The target is the LOR/SDH bifunctional enzyme conserved domain-containing protein from Acidimicrobiia, possibly a single domain of it.

Target sequence: MTAARAKLELEGHIIDSLLLAKVLDEILDAGADYQILDVVIGRARGDHSRALLALTHPEGAGALDALCSRLAGHGVRRIPDG

Starting antibody Fv, with heavy (H:) and light (L:) chains each numbered sequentially: VH: DVQLQESGPSLVKPSQTLSLTCSVTGDSVSRRAWSWIRKFPGNRLEYMGYVLSERITYYNPSLKSRISITRDTSKNQYYLDLNSVTTEDTATYYCANLLRAYWGQGTLVTVSA VL: DIVLTQSPATLSVTPGNSVSLSCRASQSVGNNLHWYQQKSHESPRLLIKFASKLESGIPSRFSGSGSGTDFTLSINSVETEDFGMYFCQQDYPYTVTFGGGTKLEIK

Co-folded model of the target and the binder:
Amino acid sequence: MTAARAKLELEGHIIDSLLLAKVLDEILDAGADYQILDVVIGRARGDHSRALLALTHPEGAGALDALCSRLAGHGVRRIPDG
Amino acid sequence: DVQLQESGPSLVKPSQTLSLTCSVTGDSVSRRAWSWIRKFPGNRLEYMGYVLSERITYYNPSLKSRISITRDTSKNQYYLDLNSVTTEDTATYYCANLLRAYWGQGTLVTVSA
Amino acid sequence: DIVLTQSPATLSVTPGNSVSLSCRASQSVGNNLHWYQQKSHESPRLLIKFASKLESGIPSRFSGSGSGTDFTLSINSVETEDFGMYFCQQDYPYTVTFGGGTKLEIK
């Protein structure tokens, strides 16, 4: 079984909410792993912050797609590979 | 099994900094958000904040100017620093991973002259 | 902040009787309402997650119901070990608040 990978983007009130924490817990609870590739912090509370994540799912593309669909409920967007 | 244990002083004088340590076993401090929560006399609970990384922290706005939550991944510990305490900060302090419902035993900190 | 109001503040009950505890949110939290029990000198214990899902290891005499703004924790046939504090907690969408608690005590 070949691990599947995706890049995800999360934008919003990352540093003033539980948003990122919930996303990362859901990834780990699904048996997947992540790396935080970049974080851009807004200068004020009204400014959005952005996080770029690499996601690896050892159970393959089907499991990855299911996880990404669930994460979309938090506003997480999958970035197409180029 | 995940275990969290608070440590630090039980008595702090007004205007000083309250500093607590949470030691975590059974899970990694580097991979999840880790929280501090306190319970006041009279049983009111207050969520204080979390640390996820050196750049990603959350602090309750009521505490924002006074609170710092940090971590040391090599020791698998995270910390609470609450500056300029008053008697109103007397409470039982818990470390927690709230989203997974893991709580430490709690430590009573009394702020008294 | 979303305010959670629990009622009653204190509930006296004879063991064997059933009770219901109320939690009201100042705005909708969907099903993101969780119930904790805290006995004297113990840490909080999760009873019910997502309004109605019983946590593993919790006796089936505990149940939860509600959605949106009105939530209920029910205890069927209260046992002596059930006395203590009960808190509701919300995390919707991404902030955390707790209710003021209900003290369950022996009548």

All structures and outcomes here are computed rather than measured, with each effect read from how a prediction model scores one interface against another.

The first trial combines H:Y50N, L:P93K and L:V96K, and is predicted to bind far worse than the start. Among target residues, which carry no prefix, H:Y50 hydrogen bonds to the backbone of I14 and S17, L:P93 makes a backbone hydrogen bond to K22, and L:V96 rests against L18. The variant has no reliable placement. Two new lysines may be unwelcome near a greasy leucine and a positive K22, but the three mutations cannot be separated. The start remains the working design.

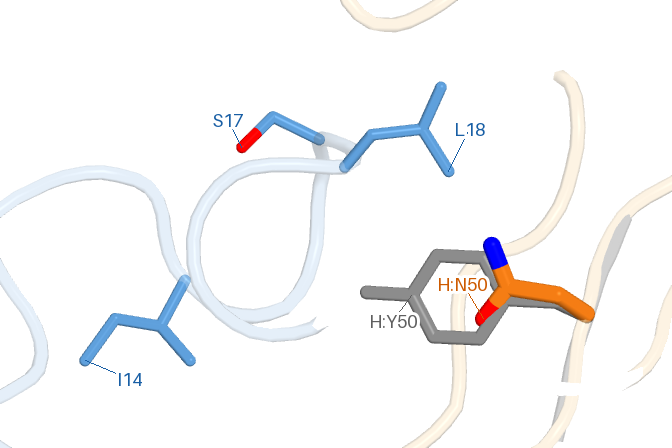
H:Y50N, laid onto the earlier pose near target I14, S17 and L18, with the old side chain gray, the new one orange and the target blue. Here and below, any dashes link polar atoms that lie close in one sampled model; the description keeps to bonds found in a majority of the models.

Next comes H:R32Q in CDR-H1, which leaves predicted affinity about level. Glutamine keeps the contact with L28 but gives up salt bridges to D25 and D29. H:R100 picks up a bridge to D25, which may compensate. The mutation is not kept.

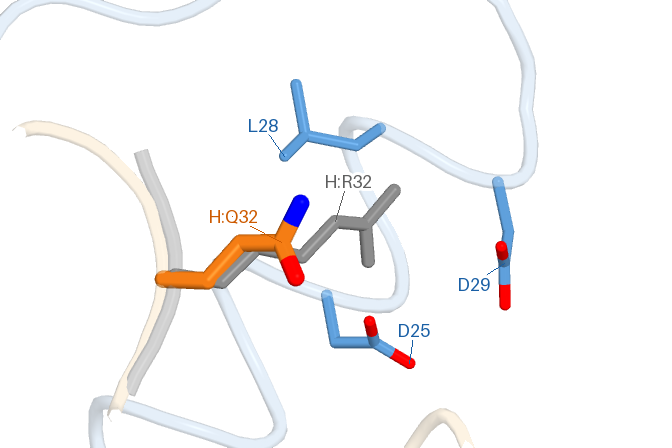
H:R32Q beside target D25, L28 and D29.

H:L52G, in CDR-H2, is computed to be unfavorable. Leucine nestles against the target's L20 and L24, while glycine has no side chain to offer them. H:R55 and H:I56 also lose hold of V39. New contacts form nearby, but apparently cannot replace this hydrophobic packing, so leucine stays.

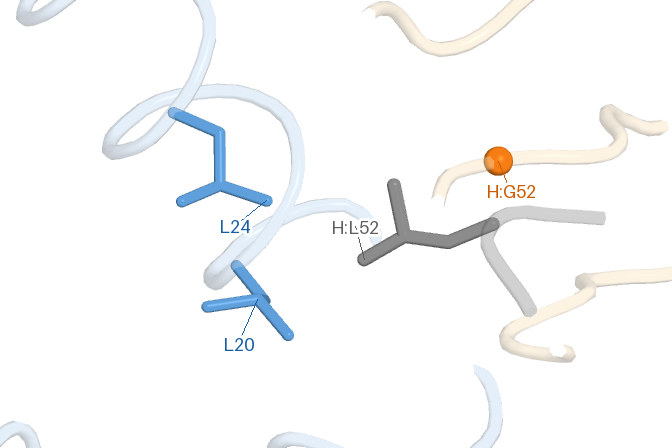
H:L52G beside target L20 and L24.

Trial four brings together H:L52V, H:Y58H and L:Y94L, and scores about the same as the working design. Valine only grazes L24, and histidine sits on I15 and D16 instead of D16 and S17. L:Y94 had lain along S17, L18, L19 and K22, whereas leucine merely brushes D16. Fresh contacts, including a backbone hydrogen bond between L:T95 and D16, may offset these losses. None of the three is adopted.

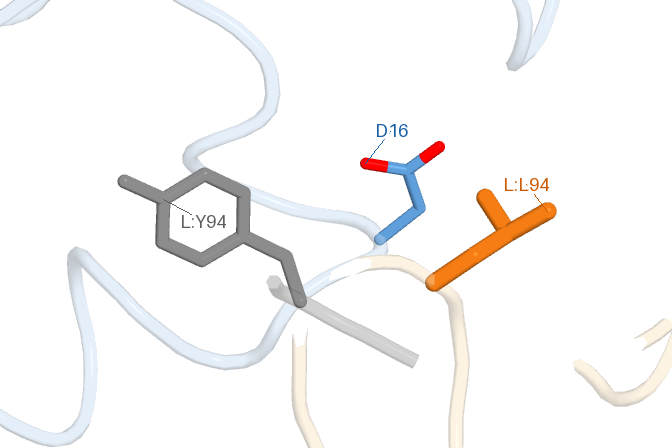
L:Y94L near target D16, with the old binder laid onto the new pose.

With H:R100H, L:P93Q and L:V96L, predicted affinity again holds steady. In CDR-H3, histidine trades the salt bridge to D29 for hydrogen bonds and packing with D25 and D29. The two light-chain positions let go of K22 and L18. Those contacts look dispensable in this combination, but the working design stays as it is.

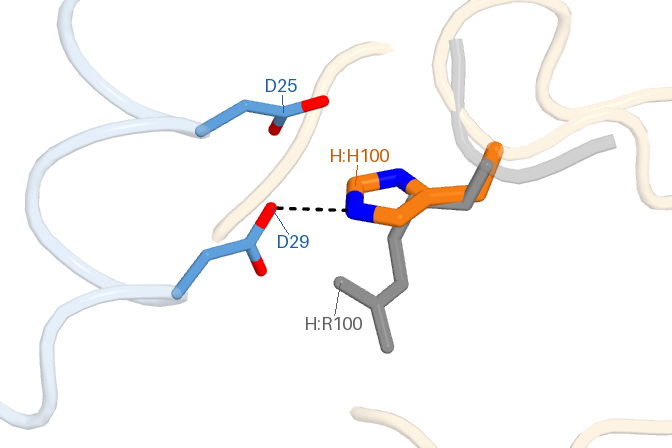
H:R100H beside target D25 and D29.

H:L99Y is predicted to bind worse. Leucine sits against A21 and K22 on a target helix, and tyrosine meets K22 and D25 instead. The CDR-H2 contacts with V39 disappear, as does the bond from L:P93 to K22. The larger ring may nudge the whole binder out of place, and it is set aside.

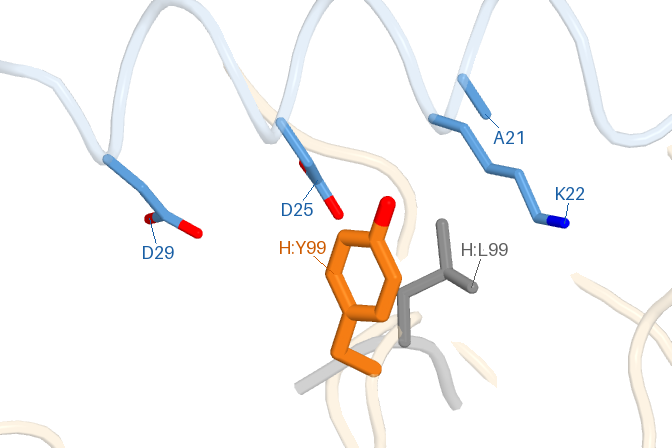
H:L99Y among target A21, K22, D25 and D29.

Removing a hydroxyl with H:Y59F makes little difference to the score. Neither ring has a lasting contact with the target, which fits that result, although L:Y94 loses touch with the target's K22 and H74. The tyrosine is retained.

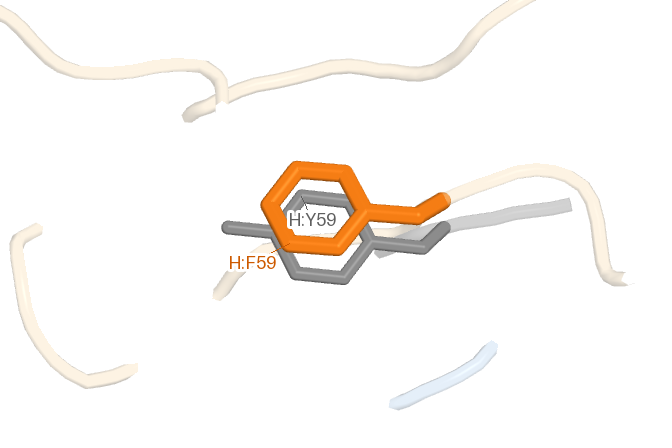
H:Y59F, with no target residue close enough to draw.

Predicted affinity falls when H:Y58V, H:R100Y and L:Y94T are made together. Valine lies against I15 and D16, and the new tyrosine covers D25 and D29, replacing the salt bridge to D29 with a hydrogen bond. Threonine keeps little of the broad footprint of L:Y94. Trial four lost that footprint without a net cost, so it is not a sufficient explanation. All three mutations are dropped.

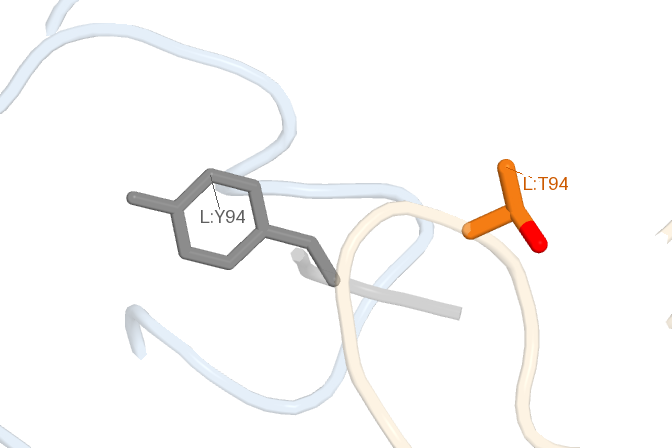
L:Y94T, with the old binder laid onto the new pose and no target residue close enough to draw.

Trial nine reverses a charge with H:R100D, and is superior by the score. A salt bridge to D29 gives way to an aspartate close to the like charges of D25 and D29, so local chemistry does not explain the gain. Elsewhere, H:Y50 shifts its hydrogen bond from the backbone of S17 to that of I15, H:Y58 meets I15, and H:I56 reaches I36. The benefit may lie in how the binder settles overall. This becomes the working design.

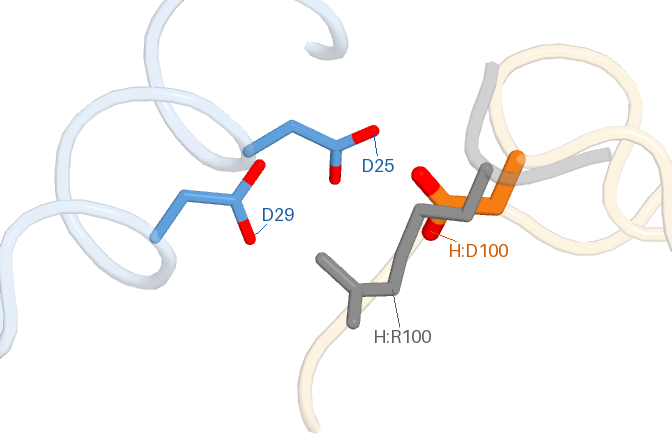
H:R100D beside target D25 and D29.

On that background, H:V29I, H:R31K and L:T95S are together predicted to bind better. In the working design, H:R31 has only a backbone hydrogen bond to Y34. Lysine adds a salt bridge to D33, packing on L28 and Y34, and another hydrogen bond to Y34, recovering what arginine did at the start. Position H:29 stays off the target, and serine preserves threonine's backbone bond to D16. Lysine is a plausible contributor, but it is not tested alone. All three are carried forward.

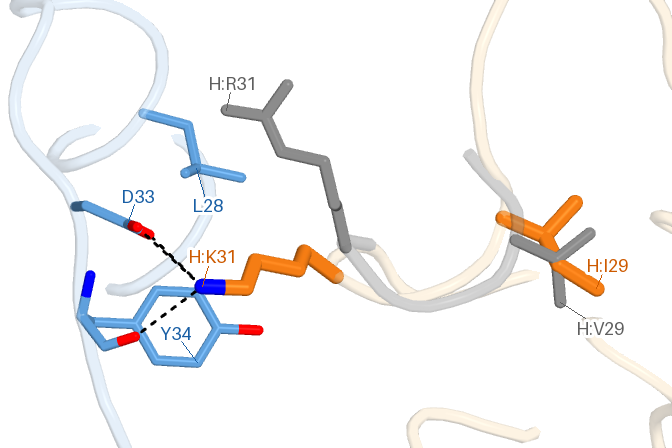
H:R31K and H:V29I near target L28, D33 and Y34.

Changing CDR-L3 with L:P93A, L:S95P and L:V96P is computed to be strongly unfavorable. Beforehand, L:P93 skims the target's H13 and S17, L:S95 pairs its backbone with D16, and L:V96 touches L18. Afterward, no dependable pose emerges. Proline lacks a backbone NH and restricts loop shape, so moving and adding prolines could disrupt this pairing. The working design is unchanged.

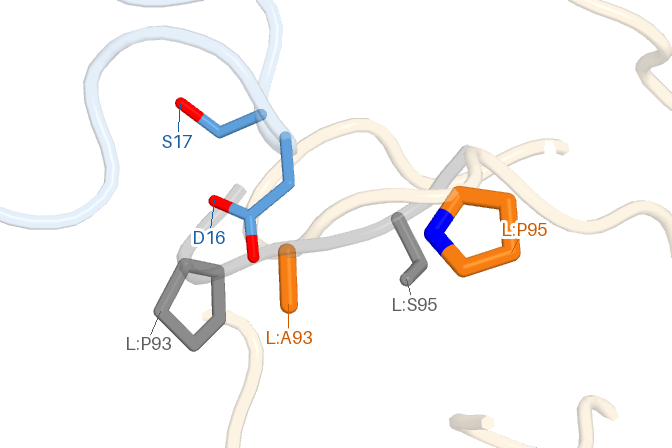
L:S95P and L:P93A, laid onto the earlier pose near target D16 and S17.

With H:L98S, predicted affinity rises. Leucine makes no stable target contact, while serine lightly touches L18, A21 and D25. H:I56 gains I15, and H:L99 leaves A21. Such faint contacts say little, though a smaller residue may let CDR-H3 sit more comfortably against the helix. Serine joins the working design.

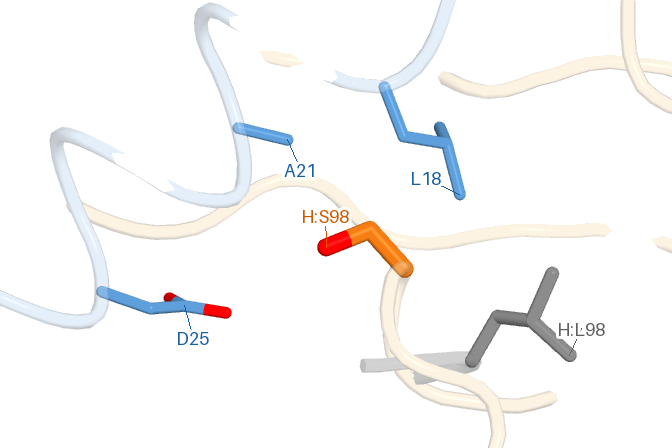
H:L98S near target L18, A21 and D25.

Trial thirteen restores arginine with H:D100R, and is far inferior by the score. The aspartate by now has no persistent target contact, while arginine leans on D25 and bridges to D29. However, L:D91 loses its backbone hydrogen bond with L18, and L:Y92 comes away from L19. An attractive charge pair seems to come at the expense of the light chain's fit. Aspartate stays.

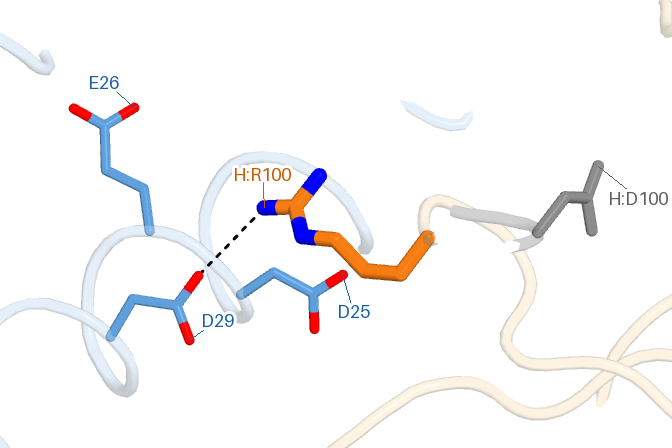
H:D100R near target D25, E26 and D29, with the old binder laid onto the new pose.

The set H:R32S, L:D91Q and L:Y92R is predicted to bind much worse. It removes the salt bridges from H:R32 to D25 and D29, the bridge from L:D91 to K22, and the ring lying on S17 and L19. The resulting pose is too uncertain to read. Losing charge pairs on both chains is a possible cause, and the set is discarded.

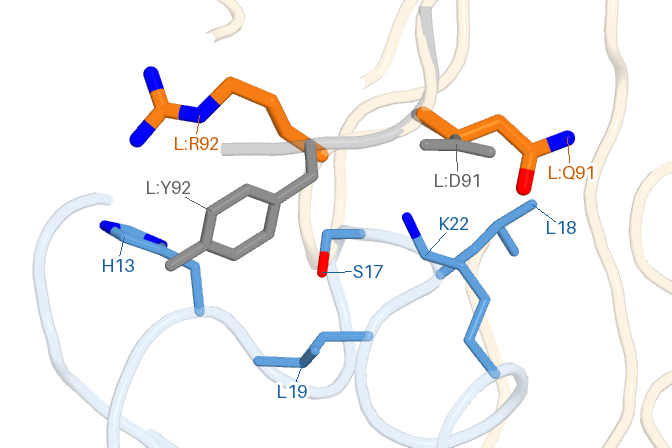
L:D91Q and L:Y92R, laid onto the earlier pose near target H13, S17, L18, L19 and K22.

Predicted affinity drops sharply with H:S30M, L:D91L and L:Y94N. Methionine loses serine's slight touch on Y34, and asparagine meets the target's H13 just as tyrosine now does. Leucine at L:91 only brushes S17 and L18, giving up the K22 salt bridge and the backbone bond with L18, while L:Y92 loses L19. That points to L:D91 as important, without isolating it. These mutations are not kept.

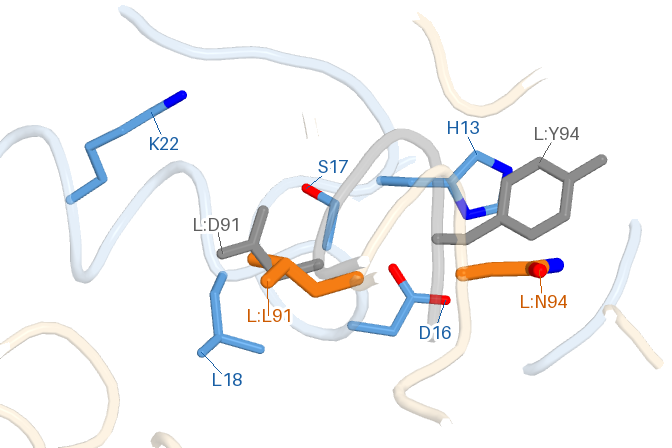
L:D91L and L:Y94N near target H13, D16, S17, L18 and K22.

The best design is the one from trial twelve, carrying H:V29I, H:R31K, H:L98S, H:R100D and L:T95S. It has a confidently modelled interface and is predicted to bind far better than the start.

Final sequence: VH: DVQLQESGPSLVKPSQTLSLTCSVTGDSISKRAWSWIRKFPGNRLEYMGYVLSERITYYNPSLKSRISITRDTSKNQYYLDLNSVTTEDTATYYCANSLDAYWGQGTLVTVSA VL: DIVLTQSPATLSVTPGNSVSLSCRASQSVGNNLHWYQQKSHESPRLLIKFASKLESGIPSRFSGSGSGTDFTLSINSVETEDFGMYFCQQDYPYSVTFGGGTKLEIK

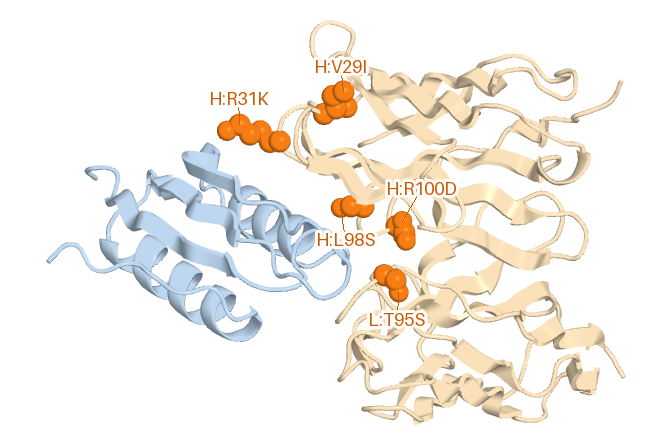
The final complex, with the target pale blue, the binder pale orange and the changed side chains as orange spheres.

Against this target, the predictions favor hydrophobic side chains at H:52 and H:56 to cover I15, L20, L24 and V39, and leucine over tyrosine at H:99. The loop from H13 to L19 is held by aromatic rings at H:50 and L:92 and by backbone bonds from L:91 and L:95. An acid at L:91 pairs with K22, and a base at H:31 pairs with D33. H:R32 bridges D25 and D29, though glutamine is tolerated in the starting design.

In CDR-H3, the predictions prefer a small serine at H:98 and aspartate over arginine at H:100, despite the acidic target surface nearby. They argue against glycine at H:52 and, less certainly because the mutations came in groups, against replacing L:D91 or putting lysines or new prolines into CDR-L3.